A binder for translation initiation factor IF-1 faces a mixed surface: it must cover hydrophobic side chains on strands and loops while leaving the polar groups among them with hydrogen-bond partners. Here the binder is an antibody Fv.

Target sequence: MKGNRKRKRKDITRENTRQESLESTKDSAIRVPGIALESLPGNLFTVELTENGHKVVAYLAGKMMKHKIWVLPGDQVTVELSPYDLSRGRIIWRKPEK

Starting design: VH: QVQLQQSGAELVRPGASVTLSCKASGYTSTDPFIHWVKQTPVHGLEWIGTILPSFDSTAYNQKFKGKAILTAGKSSSTAYMELRSLTSEDSAVYYCTGVQNFVDYWGQGTLVTVSA VL: DVVMTQTPLSLPVSLGDQASISCRSSQSLGDGYGKNDSHWYLQKPGQSPNLLIYKASNRASGVPDRFSGSGSGTDFTLKISRVEAEDLGVYFCSQGSVLPITFGGGTKLEIK

Modelled complex:
Amino acid sequence: MKGNRKRKRKDITRENTRQESLESTKDSAIRVPGIALESLPGNLFTVELTENGHKVVAYLAGKMMKHKIWVLPGDQVTVELSPYDLSRGRIIWRKPEK
Amino acid sequence: QVQLQQSGAELVRPGASVTLSCKASGYTSTDPFIHWVKQTPVHGLEWIGTILPSFDSTAYNQKFKGKAILTAGKSSSTAYMELRSLTSEDSAVYYCTGVQNFVDYWGQGTLVTVSA
Amino acid sequence: DVVMTQTPLSLPVSLGDQASISCRSSQSLGDGYGKNDSHWYLQKPGQSPNLLIYKASNRASGVPDRFSGSGSGTDFTLKISRVEAEDLGVYFCSQGSVLPITFGGGTKLEIK
């Protein structure tokens, strides 16, 4: 499955750009940068928010899963936070590989 | 205890701008969400937007984009809202709220009156 | 935007009555940032709104146990088992599961 993983990560560059364009028209979301630390059961991730070091539990947004954009430990991500629960969010974007 | 202290009432002319402040204290977390809410008799309570001060991250109700600008002073625990190009439609009571673990606490409100 | 439809608009009561206020969302609050993030507030005359119930059914600190919240999905209810004079004012529901955050139109609880 390594080949599929590398193909998916190359695809994320184009899909992230398209997803960011669509989501920029819905600017009512609370978004913060983070680093994925650990994959958890149920397509969840522990994410460390880069500005304050807090850890949240986040799931992949449905559009990322639909476009087969996966996240691994160490990936830079954008997390969309719940307006009432700072400990949980969803991953909406992953920084493309160089 | 969590407290939000808002700046005093404003009487301003149409076309001006005004900046409201909201100082938060008593939170056990380092960085609460600060929400801003407009209240009028006609429209009731309307969410304007949110700022998460440590990230300088904002989210806006589309209705208020271009009208409201949210900023914060990280070291002062103070959030700010600038209201631009004021009209009579902007006359309202404005609240800030701070969220901690699903619980939100409301400031006392700031009355803004736009009068020619 | 999620519309929160609150009924009734006015609720006249006698002290000691049970009161019930309904709030219905235009879409299910079961998906989104948080499941059933529906909240209830009381705004007493001349005051800011104060949180009564968060996440549909949890009483905020200092809220008497005569207040209870229930519901999920699209239908949410606030009940007051025995109305007291300090309970009078305007009640609002809200939802925080989907941005923008939206509020109900209010229910005025008043003496008959």

H: and L: mark the antibody's heavy and light chains, each numbered sequentially; unprefixed residues belong to the target. All structures and outcomes are computed predictions, not measurements.

## Trial 1

Problem: H:F55 touches V32, P33, L49, E51 and N52, H:D104 touches Y84, and L:Y33 touches S82. What do H:F55->L, H:D104->V and L:Y33->Q do together?

Solution: They are predicted to be tolerated, without gain, so the start remains the working design. H:L55 keeps V32, E51 and N52, H:V104 keeps Y84, and L:Q33 meets Y59 instead of S82.

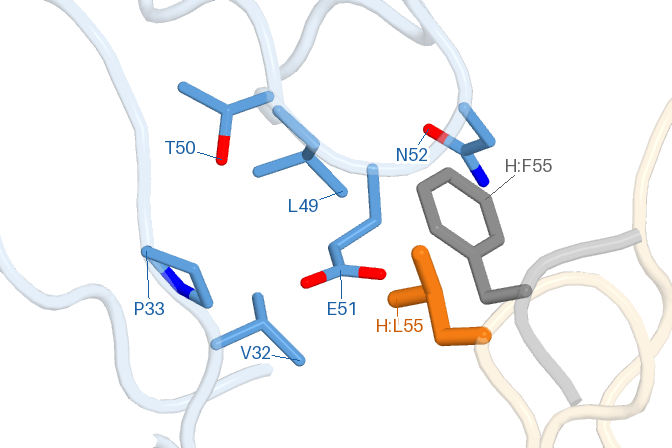
H:F55->L near V32, P33 and L49, with the old side chain gray, the new orange and the target blue. The close-ups each come from a single predicted structure, whose polar contacts are dashed; some don't hold up in repeat predictions, and the text doesn't count them.

## Trial 2

Problem: H:F33 lies against I30, L81, S82, P83 and L86, L:Y33 against S82, and L:I101 against Y84. How do H:F33->S, L:Y33->F and L:I101->T fare?

Solution: The predicted effect is positive, and all are kept. H:S33 hydrogen-bonds to the P83 backbone as H:H35 stops doing so, L:T101 grazes Y84, and L:F33 settles against L44, V57, Y59 and R88. A ring without a hydroxyl may suit that largely hydrophobic patch, though no substitution is isolated.

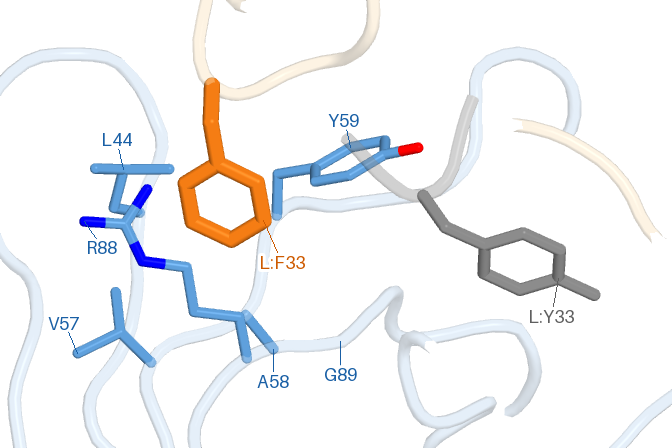
L:Y33->F near L44, V57, Y59 and R88, with the old binder overlaid on the new pose.

## Trial 3

Problem: L:S94 has no stable target contact. What follows from L:S94->Q?

Solution: The variant scores below the working design and is dropped. Glutamine hydrogen-bonds to Y84, but H:N101 and H:F102 lose their backbone hydrogen bonds with that residue. The longer side chain probably disturbs a more valuable pairing.

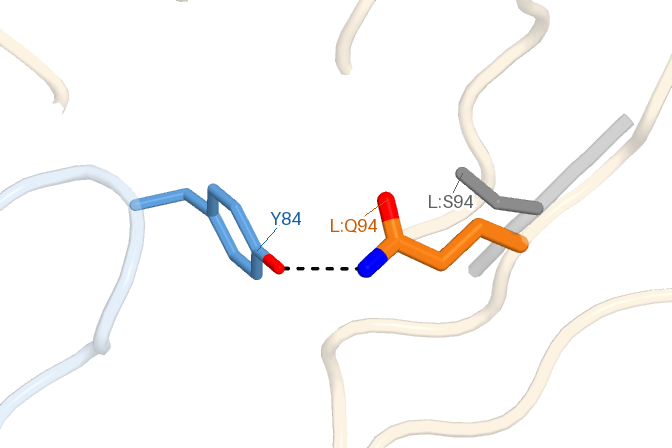
L:S94->Q beside Y84.

## Trial 4

Problem: H:L52 contacts I30 and L86; H:F55 contacts V32, L49, N52 and L81; H:V99 meets Y84; L:H39 lacks a steady partner. What about H:L52->S, H:F55->N, H:V99->Y and L:H39->F?

Solution: The set is predicted to be severely damaging and is discarded. No reliable complex emerges. Trading hydrophobic side chains for polar ones, or crowding Y84, could be responsible.

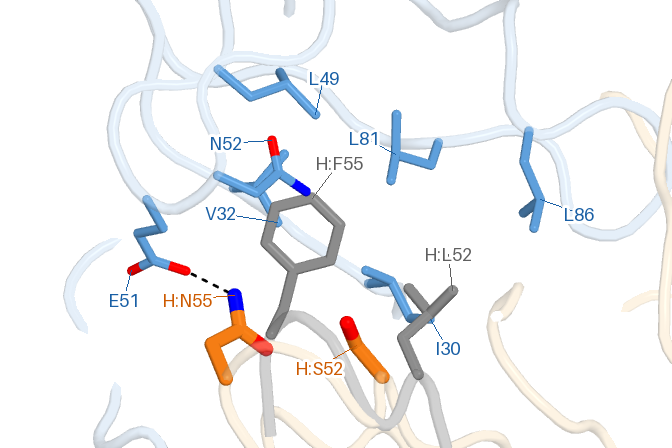
H:F55->N and H:L52->S near I30, V32, L49 and L86.

## Trial 5

Problem: With H:L52 still on I30 and L86, and H:F55 on V32, L49, N52 and L81, how do H:L52->I and H:F55->L compare?

Solution: The pair is computed to be favorable and carries forward. Those contacts persist except for L81, and H:S54 gains a hydrogen bond to N52, although H:S33 and H:N101 lose theirs to P83 and Y84. Reshaping the loop while keeping it hydrophobic may improve its fit.

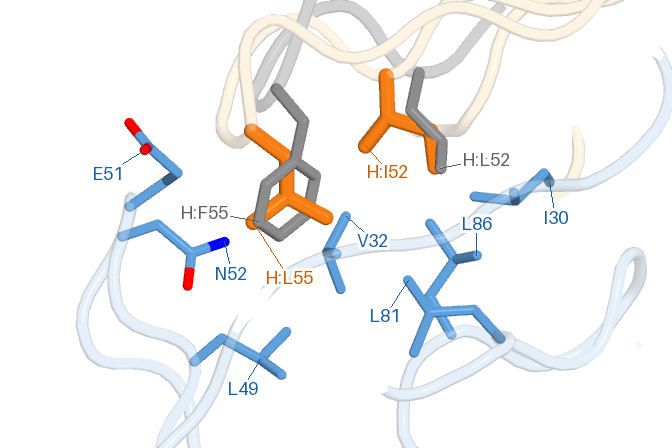
H:F55->L and H:L52->I near I30, V32, N52 and L86.

## Trial 6

Problem: H:N101 skims Y84 and D85, L:G96 skims P83 and Y84, and L:S97 just reaches P83. What comes of H:N101->K, L:G96->V and L:S97->F?

Solution: The result scores above the working design and replaces it. H:K101 pairs with the Y84 backbone and hydrogen-bonds to S87, while L:V96 and H:H35 rest against Y84. L:F97 only brushes P83. Closer enclosure of Y84 plausibly contributes.

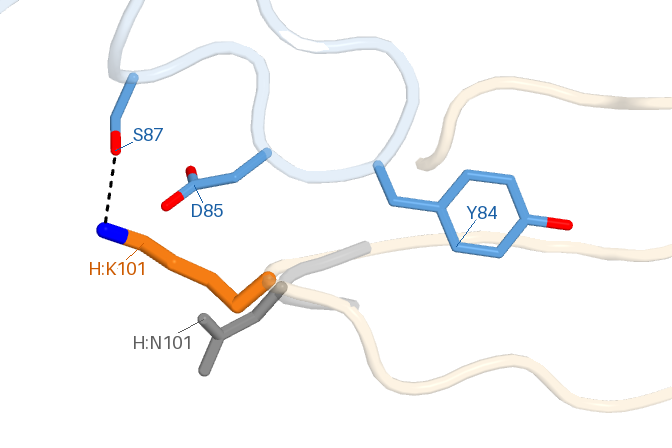
H:N101->K with Y84, D85 and S87.

## Trial 7

Problem: L:D31 hydrogen-bonds to Y59, and L:F33 contacts V57, Y59 and R88. What is the effect of L:D31->F with L:F33->L?

Solution: The predicted effect is negative, so neither stays. L:F31 touches Y59 without the hydrogen bond, and L:L33 finds no lasting contact. Either loss could explain the decline.

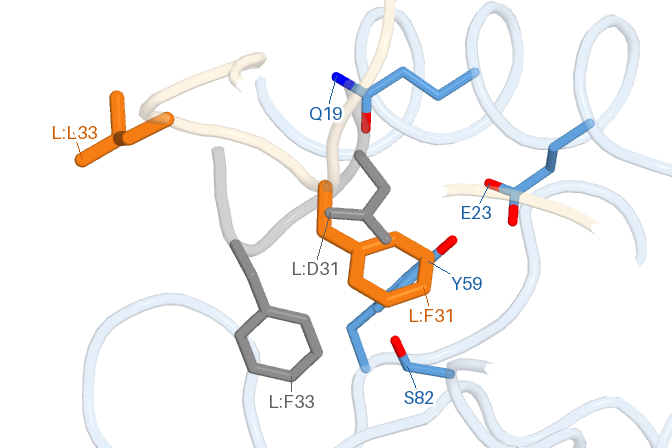
L:F33->L and L:D31->F near Y59 and S82, with the old binder overlaid on the new pose.

## Trial 8

Problem: H:T50 grazes I30, L:V96 meets Y84, and L:L99 covers S28, I30 and P83. How does the design respond to H:T50->D, L:V96->I and L:L99->M?

Solution: It is far inferior by the score, and the substitutions are dropped. Its placement is uncertain, but a charge near I30 or extra bulk beside Y84 might be costly.

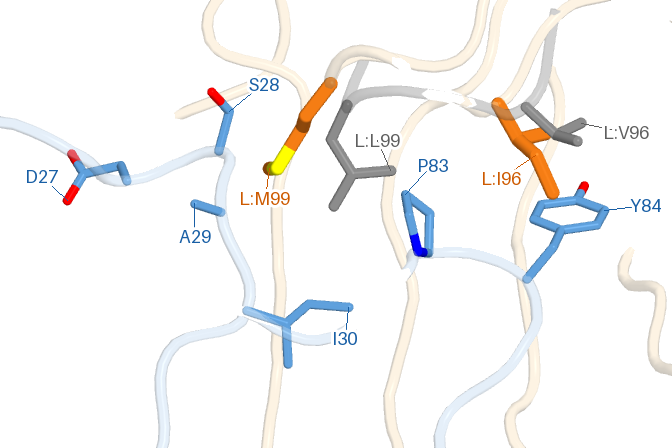
L:L99->M and L:V96->I near I30, P83 and Y84, with the variant overlaid on the earlier pose.

## Trial 9

Problem: H:V99 contacts Y84, and H:Q100 brushes it. H:F102 pairs with its backbone and lies against it and D85. What do H:V99->M, H:Q100->M and H:F102->K bring?

Solution: They are computed to be unfavorable and are not kept. H:M99 retains Y84, but H:M100 has no steady contact, and H:K102 loses the backbone bond and merely skims D85. A new salt bridge between L:K55 and D85 apparently cannot offset the losses around Y84.

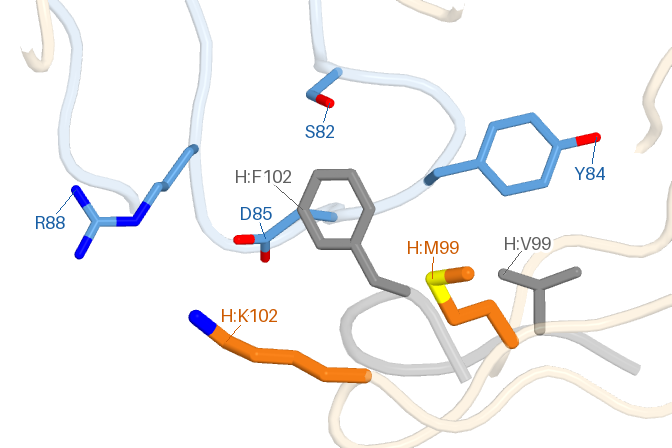
H:F102->K and H:V99->M near Y84 and D85.

## Trial 10

Problem: H:S54 lightly touches N52, H:S57 grazes I30, and H:D31 and L:D37 lack stable target contacts. What happens with H:D31->N, H:S54->K, H:S57->L and L:D37->L?

Solution: The combination is predicted to be advantageous and is adopted. H:L57 reaches V32 as H:L55 moves from V32 to H54, and the H:Y60 backbone hydrogen-bonds to S28. H:N31 brushes L86, while H:K54 and L:L37 hold no steady contact. The rearranged hydrophobic cover may help, but individual contributions are unresolved.

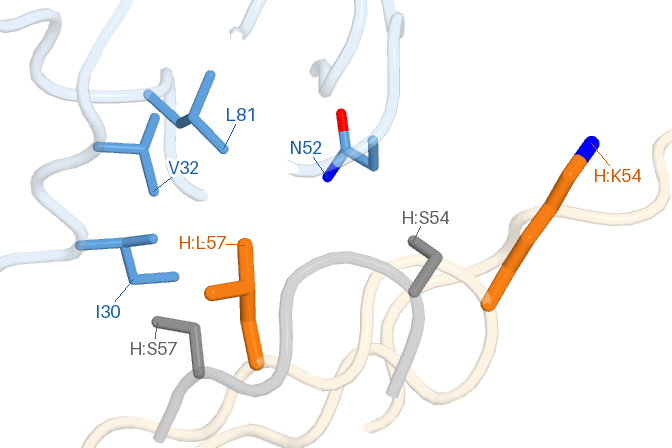
H:S57->L and H:S54->K near I30, V32 and N52.

## Trial 11

Problem: L:F97 just reaches Y59 and R90, and L:P100 skims S28. Where do L:F97->W and L:P100->E lead?

Solution: The variant scores far below the working design and is set aside, with no dependable placement on the target. The faint original contacts do not explain so large a fall; losing proline might alter the loop's shape.

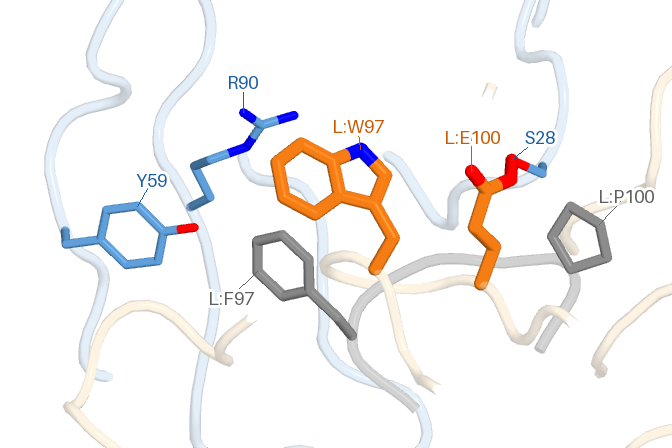
L:F97->W and L:P100->E with S28, Y59 and R90.

## Trial 12

Problem: H:T50 grazes I30, H:A59 contacts it, H:F102 engages Y84 and D85, and L:D31 touches Y59. How do H:T50->V, H:A59->R, H:F102->Y and L:D31->P perform?

Solution: The predicted effect is neutral, leaving the working design unchanged. The binder shifts: H:V50 meets P83, H:R59 and H:Y102 preserve their predecessors' contacts, and L:P31 leaves Y59. L:F33 trades L44 and V57 for E80 and L81. Gains and losses may cancel.

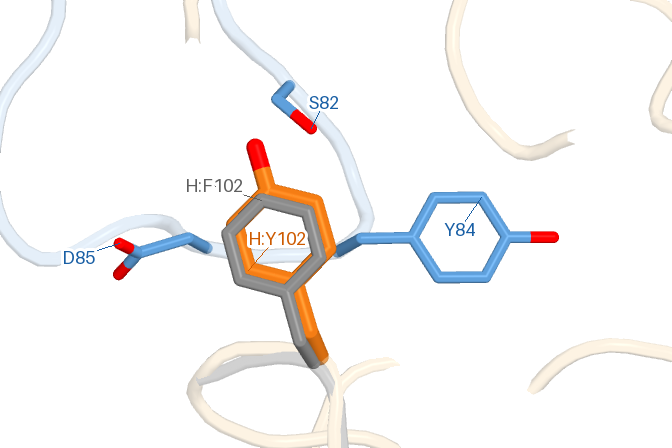
H:F102->Y near Y84 and D85, with the old binder overlaid on the new pose.

## Trial 13

Problem: H:L55 contacts H54, H:D104 contacts Y84, H:Q100 brushes Y84, and L:F97 skims Y59 and R90. What results from H:L55->V, H:Q100->H, H:D104->Y and L:F97->V?

Solution: The set is computed to be strongly unfavorable and is rejected. The modelled complex is too uncertain for contacts to explain why.

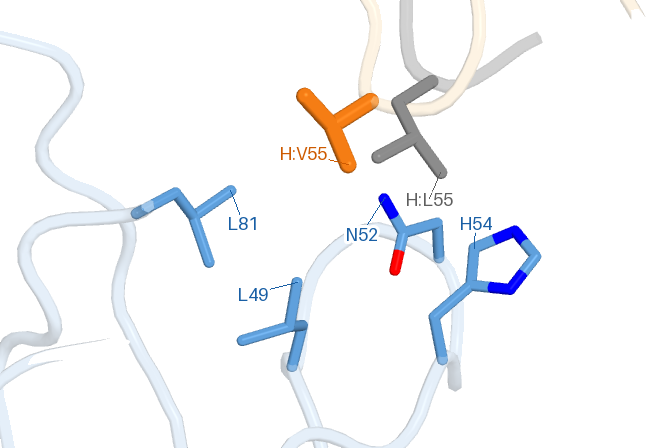
H:L55->V near L49, N52, H54 and L81.

## Trial 14

Problem: H:V99 sits against Y84. What does H:V99->A do?

Solution: Alanine is superior by the score and is kept. It still touches Y84, so the contacts offer no explanation. A smaller side chain may give that ring room, consistent with the poorer combinations containing tyrosine or methionine here.

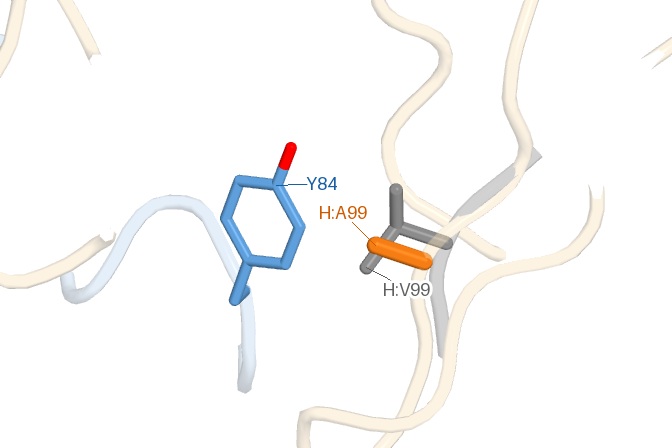
H:V99->A beside Y84.

## Trial 15

Problem: H:S33 hydrogen-bonds to the P83 backbone, H:I52 contacts L86, and H:A59 contacts I30. What is predicted for H:S33->A, H:I52->L and H:A59->N?

Solution: The predicted effect is strongly negative, and none is retained. No trustworthy arrangement is found. Removing the serine hydroxyl or placing an amide against I30 could matter, but neither is tested alone.

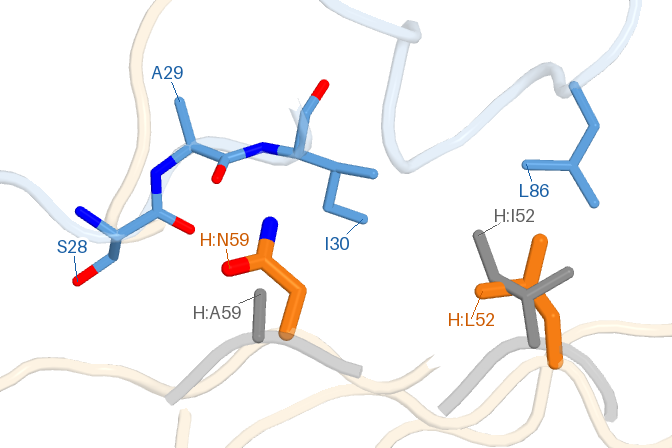
H:A59->N and H:I52->L near I30 and L86, with the variant overlaid on the earlier pose.

## What the predictions favor

The best design comes from trial 14. It scores far above the start, and its interface is predicted with confidence.

Final design: VH: QVQLQQSGAELVRPGASVTLSCKASGYTSTNPSIHWVKQTPVHGLEWIGTIIPKLDLTAYNQKFKGKAILTAGKSSSTAYMELRSLTSEDSAVYYCTGAQKFVDYWGQGTLVTVSA VL: DVVMTQTPLSLPVSLGDQASISCRSSQSLGDGFGKNLSHWYLQKPGQSPNLLIYKASNRASGVPDRFSGSGSGTDFTLKISRVEAEDLGVYFCSQVFVLPTTFGGGTKLEIK

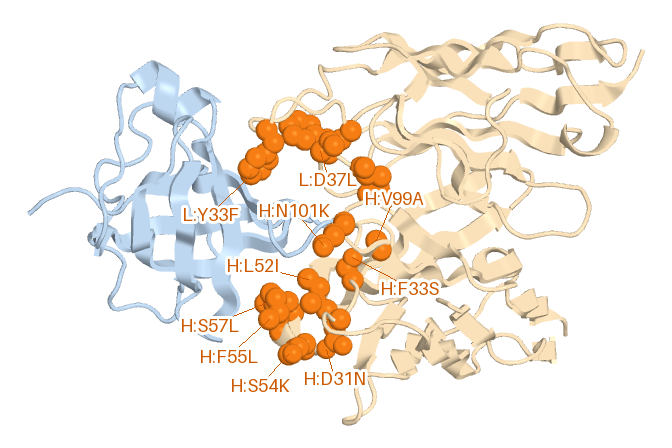
The final complex, with the target pale blue, the binder pale orange and the substituted side chains as orange spheres.

The predictions favor enclosing Y84 while hydrogen-bonding to its loop's backbone. H:S33 and H:H35 bond to P83, and the backbones of H:K101 and H:F102 pair with Y84. Around that tyrosine, the favored design offers small H:A99, aromatic H:F102 and compact L:V96. Only alanine's benefit is isolated; the other preferences are inferred from combinations.

The flanking surfaces appear to want hydrophobic partners: aromatic L:F33 against L44, V57 and Y59, aliphatic H:I52 and H:L55 against L86 and H54, and H:L57 and L:L99 around I30.

The predictions argue against crowding Y84, sacrificing its backbone pairing for a new polar contact, or stripping hydrophobic cover from the flanks.